Student: Which surface of this phage tail protein does the binder cover, starting from these sequences?

Target: MASVSILRSIANNTPYTLSIRNGESKSDLFSIGAQSAWNGCMNVPWIGKVSENYKAIELVMGAKAETTLWLFQDYWEPAHEDAVKYLFGTEMDYTGGTLEVPGNNRGGGNHNLIISLEGNRFTLKMM

Starting binder: MTVDEAMRFVLETGRPGVNARLILDDDGEVRDVKVTSFDPALEAEVEAYLRLVLREIERAARR

Co-folded model of the target and the binder:
């Protein structure tokens, strides 16, 4: 049985303001200030094919769109694990080499996402 | 105001410790903003400022 992942918090441990837009839920539309956290309840959209790319959560870091992160829950890969995955890029692409969010990203249910800047690289951790 | 325009503005004028939620109308355009911060005075100040910016942008767009 597939289990939806629910983001209960997003911690922004970066010096940038983050903006969040959920392609599957238009009311999930907010920003998180630098060194701040959002607390709430946001379902991670399921994606299993390219035609569903529009569903992904878009997370933009800073005023320049150069650093855009896409979050989604992969319906197929790995099978039955309910993995939350990500891709950096100007567009979401389900077939574009997406990676699992490091940490406790599988199994569905409530999760907490941490976004950090290490040197000049953004890093993710799911709790 | 479109979602794209509003989000760009929010990113450009963002402040540490301040979160903003954008509220859409039935046409999918941004109509209002709600701001949260652990400092209530900062919360009120930033929210009022962003609402003013939204109204000014909407007024300019109607020309």

Tutor: Mostly a patch of strands and their connecting loops. The minibinder's first helix lies across target S19, R21 and V60, while its first strand pairs with the target backbone between L29 and G33. All structures and outcomes here are computational estimates, with nothing measured.

Student: What does M7->G/E12->S do to the binder?

Tutor: Helix residue M7 rests against target S19, L29 and F30, and E12 only grazes target A63. Computed binding goes down sharply, leaving no reliable pose. Glycine probably removes packing and loosens the helix, though E12->S could contribute.

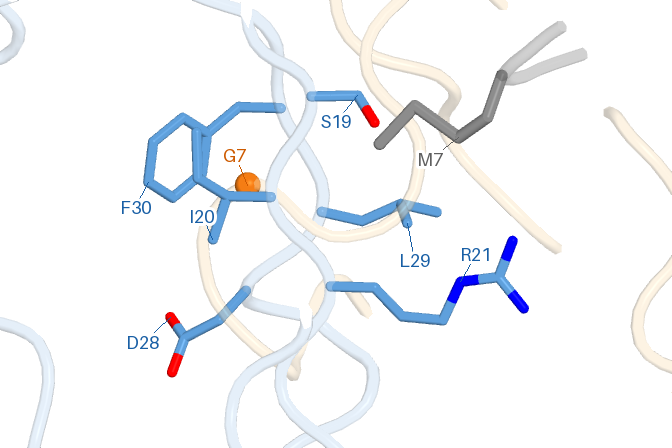
M7->G on the earlier pose near target S19, L29 and F30, with the old side chain gray, the new one orange and target residues blue. Here and below, any dashes link polar atoms that lie close in one sampled model; the text follows the consensus of the predictions, so the two can differ.

Student: And D4->S?

Tutor: D4, on the same helix, forms a salt bridge with target R21. Predicted affinity falls steeply, and the binder has no dependable placement. Serine cannot supply the negative charge, so that bridge looks like an anchor.

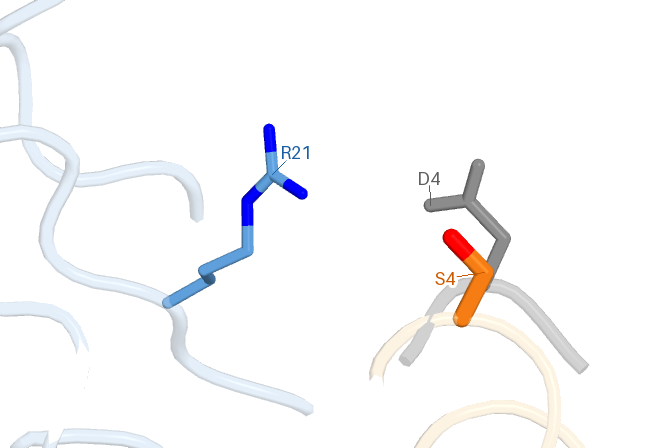
D4->S beside target R21.

Student: What about G17->Y/L22->W?

Tutor: Loop residue G17 hydrogen-bonds through its backbone to target A34 and S36. Strand residue L22 pairs with target L29 and leans against it. The mutant is far inferior by the score, with no convincing pose. Either ring might crowd the backbone pairing.

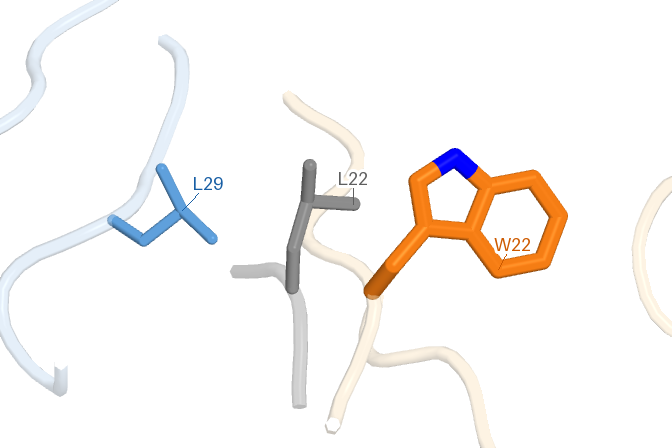
L22->W on the earlier pose beside target L29.

Student: Suppose the methionine against target S19, L29 and F30 changes by M7->R?

Tutor: Computed binding goes up, making this the current lead. R7 forms a salt bridge with target E58 and hydrogen-bonds to S19 and the backbones of both. It lies along target S19, R21 and L29, and binder V10 now meets target S31. Arginine apparently preserves much of methionine's packing while adding polar bonds that outweigh the nearby positive charge of target R21.

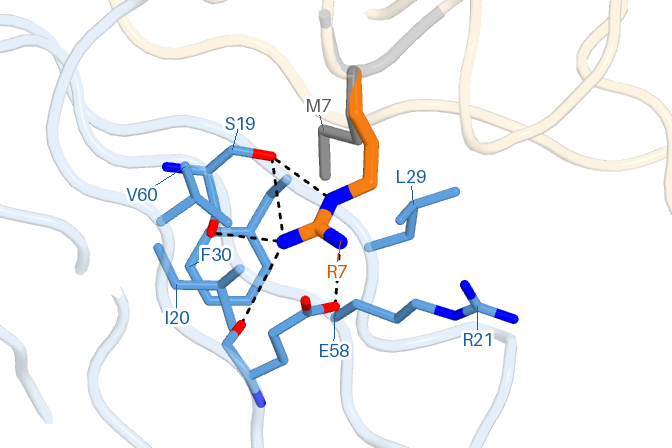
M7->R among target S19, R21, L29 and E58.

Student: How does L11->P/E12->R fare?

Tutor: Helix residue L11 nestles among target T17, L18, S19, V60, G62 and A63, which E12 just brushes. The pair is predicted to diminish binding greatly, and no trustworthy pose emerges. Proline likely bends the helix and gives up that packing, but its effect is not isolated.

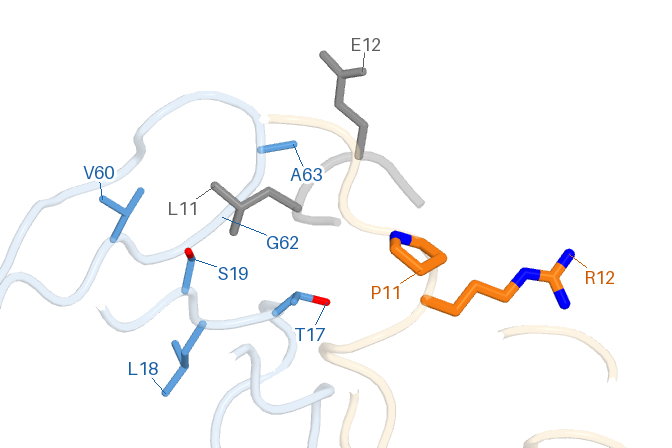
L11->P/E12->R on the earlier pose near target L18, S19, V60 and A63.

Student: And R7->N/N19->W?

Tutor: R7 bonds to target S19 and E58. Strand residue N19 touches target I32 and hydrogen-bonds to the G33 and A37 backbones. Predicted affinity falls a long way, with the placement uncertain. Asparagine is short and uncharged, while tryptophan may be too bulky to reproduce N19's bonds.

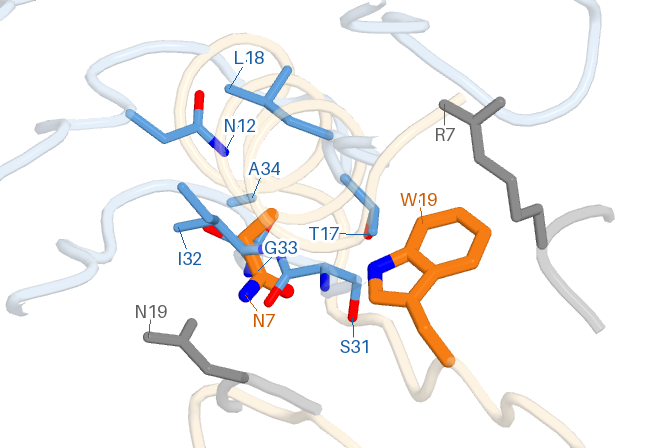
R7->N/N19->W on the earlier pose near target S31, I32 and G33.

Student: What if those same contacts are changed by R7->P/N19->D?

Tutor: By the score, that is much inferior, and no pose is credible. Proline may disrupt the helix, and aspartate lacks the amide hydrogens that asparagine can donate to backbone carbonyls. Either could be responsible.

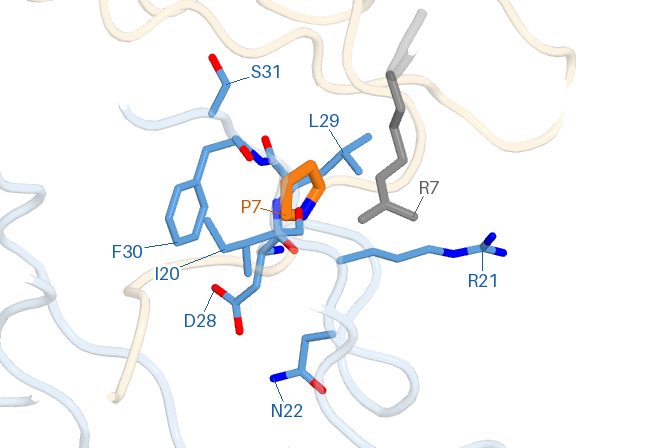
R7->P on the earlier pose near target R21, L29 and F30.

Student: What happens with R8->I/G17->L?

Tutor: Helix residue R8 hardly reaches target A63, while G17 sits against target A34 and S36. Computed binding drops heavily, without a settled pose. I suspect the loop needs glycine's small size or flexibility, although R8->I may matter too.

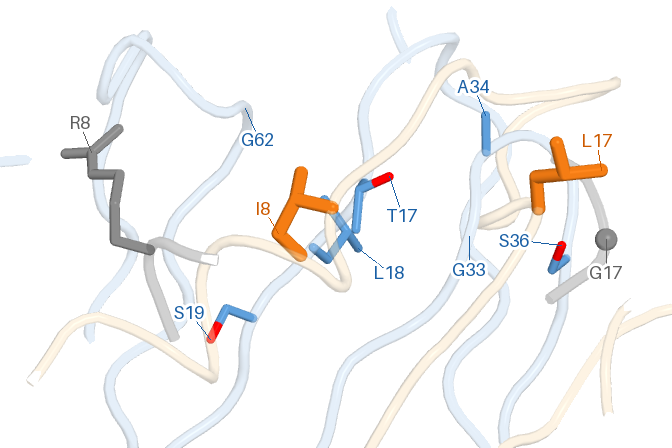
R8->I/G17->L on the earlier pose near target T17, A34 and S36.

Student: And R7->A/L22->V?

Tutor: R7 reaches target S19 and E58, and L22 lies against target L29. Predicted affinity falls markedly, and the complex cannot be placed with confidence. Both side chains get shorter, plausibly giving up the salt bridge and some packing together.

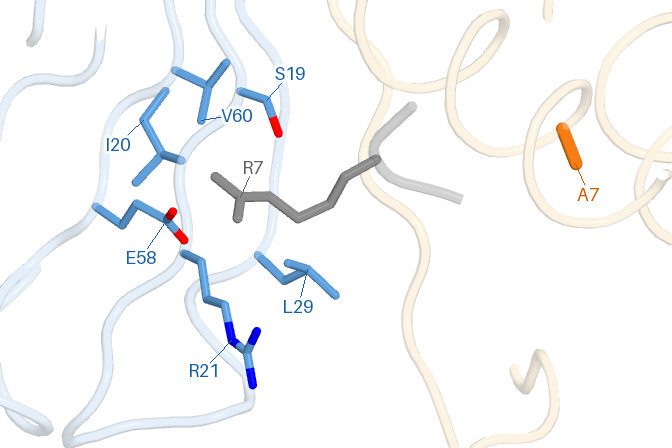
R7->A on the earlier pose near target S19, L29 and E58.

Student: What about F9->Y/F38->E?

Tutor: Neither F9 in the helix nor F38 in a loop touches the target consistently. The mutant is superior by the score and becomes the current lead, keeping R7. Y9 and E38 have no lasting target contacts either, so the interface does not explain the gain.

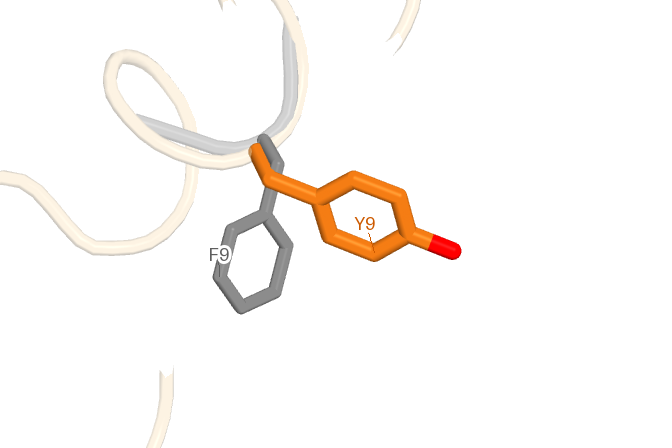
F9->Y, with no target residue near enough to draw.

Student: What does R7->S do alone?

Tutor: In the current lead, R7 still bridges to target E58, bonds to S19 and touches L29. The mutation is predicted to diminish binding severely, leaving no reliable pose. With nothing else changed, this suggests a small polar group cannot replace arginine's reach and charge.

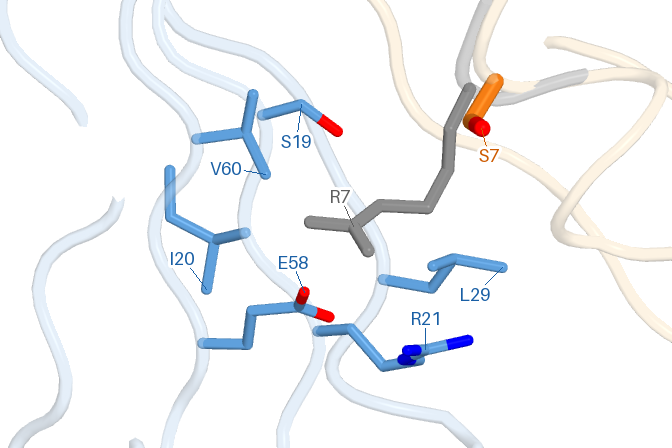
R7->S on the earlier pose near target S19, L29 and E58.

Student: And R7->E/L24->I?

Tutor: Besides R7's link to target E58, this involves L24, a strand residue resting on target K26 and L29. Computed binding goes far down, with no dependable placement. Glutamate could be repelled by target E58, while isoleucine's share is unknown.

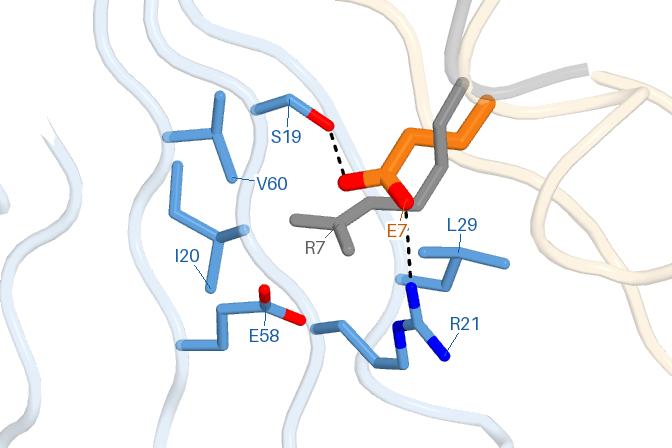
R7->E near target S19, R21 and E58.

Student: How about R7->L/A20->P?

Tutor: R7 holds target S19 and E58, and strand residue A20 hydrogen-bonds through its backbone to target S31. This mutant is greatly inferior by the score and lacks a convincing pose. Leucine cannot form arginine's polar bonds, and proline has no backbone NH for strand pairing, so both may hurt.

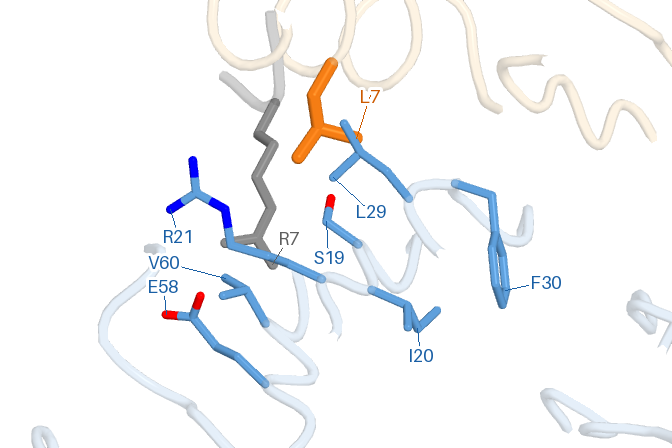
R7->L near target S19, L29 and E58.

Student: What comes of A20->S/L22->F?

Tutor: These residues pair with target S31 and L29, respectively. Predicted affinity falls, plainly but not drastically. S20 and F22 keep those contacts, and binder R21 settles against target F30, but binder L11 loses target T17, G62 and A63. The larger side chains may shift the binder enough to loosen its helix contacts.

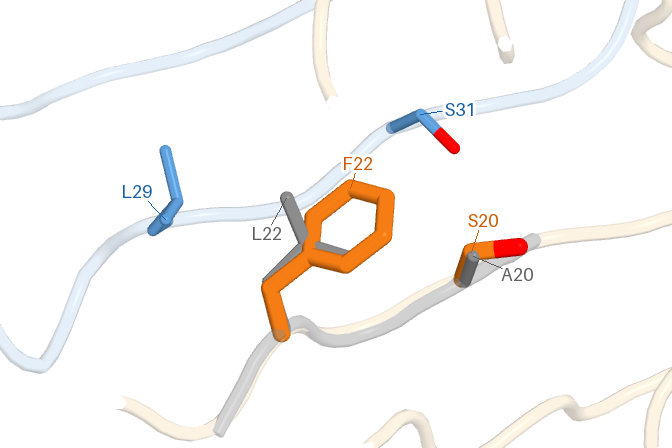
A20->S/L22->F beside target S31 and L29.

Student: And R21->Q/L50->R on the binder?

Tutor: The binder's own R21, in the strand, only skims target L29 and F30. L50, in the second helix, has no regular target contact. Together they are predicted to boost binding greatly, and both join the current lead.

Q21 hydrogen-bonds to the backbones of target S27 and L29, while R50 stays off the interface. Binder N19 and E38 gain hydrogen bonds to target S36 and N39, respectively, as binder L11 loses target A63 and G17 loses target S36. A neutral amide may suit this exposed backbone, but neither mutation appears alone, so the credit cannot be divided.

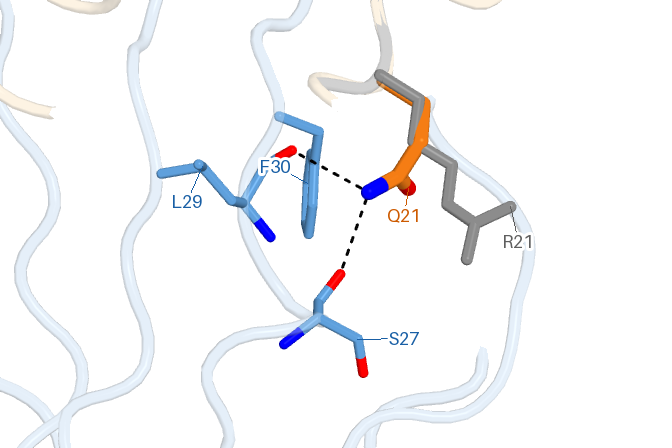
Binder R21->Q beside target S27, L29 and F30.

Student: What does G17->F do?

Tutor: G17 now has its backbone bond to target A34. Computed binding goes down steeply, and no pose is trustworthy. This single mutation agrees with the tyrosine and leucine mutants: the loop seems unable to accommodate a large side chain here.

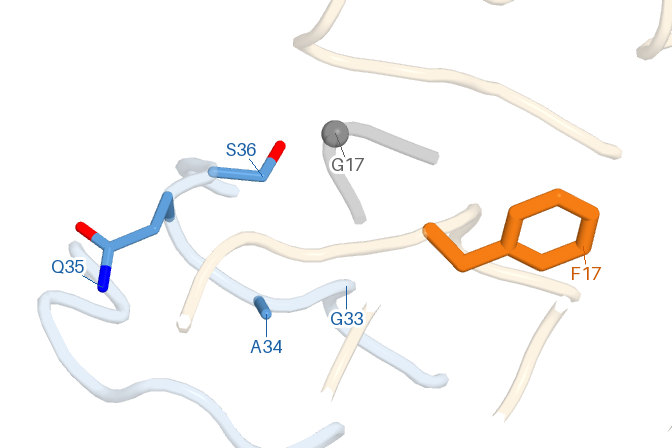
G17->F on the earlier pose near target G33, A34 and S36.

Student: Which design comes out best overall?

Tutor: The one carrying M7->R/F9->Y/R21->Q/F38->E/L50->R. Its predicted affinity is far above the starting binder's, and its interface is modelled with confidence.

Final binder: MTVDEARRYVLETGRPGVNAQLILDDDGEVRDVKVTSEDPALEAEVEAYRRLVLREIERAARR

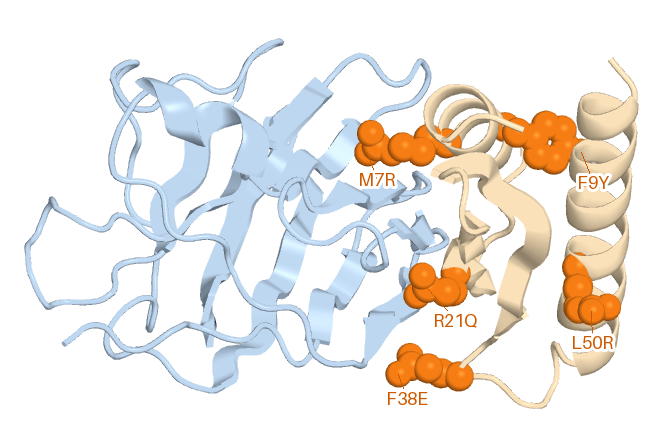
The final complex, with the target pale blue, the binder pale orange and the changed side chains as orange spheres.

Student: So what does this target want from a binder?

Tutor: The predictions favor a helix with two complementary charges: aspartate at binder position 4 for target R21, and a long, positive arginine at 7 for target E58 and S19. Leucine at 11 supplies hydrophobic packing against target L18 and V60.

Alongside it, they favor glycine at binder position 17 leading into a strand paired with the target backbone. The best design has amides at 19 and 21 for backbone hydrogen bonds, a small alanine at 20, and leucines at 22 and 24 against target L29, though evidence for these comes from paired mutations.

The clearest things to avoid are losing the charge at 4, shortening 7 and adding bulk at 17. Prolines in the contacting helix or strand and aromatic rings at 22 also look unfavorable, with less certainty.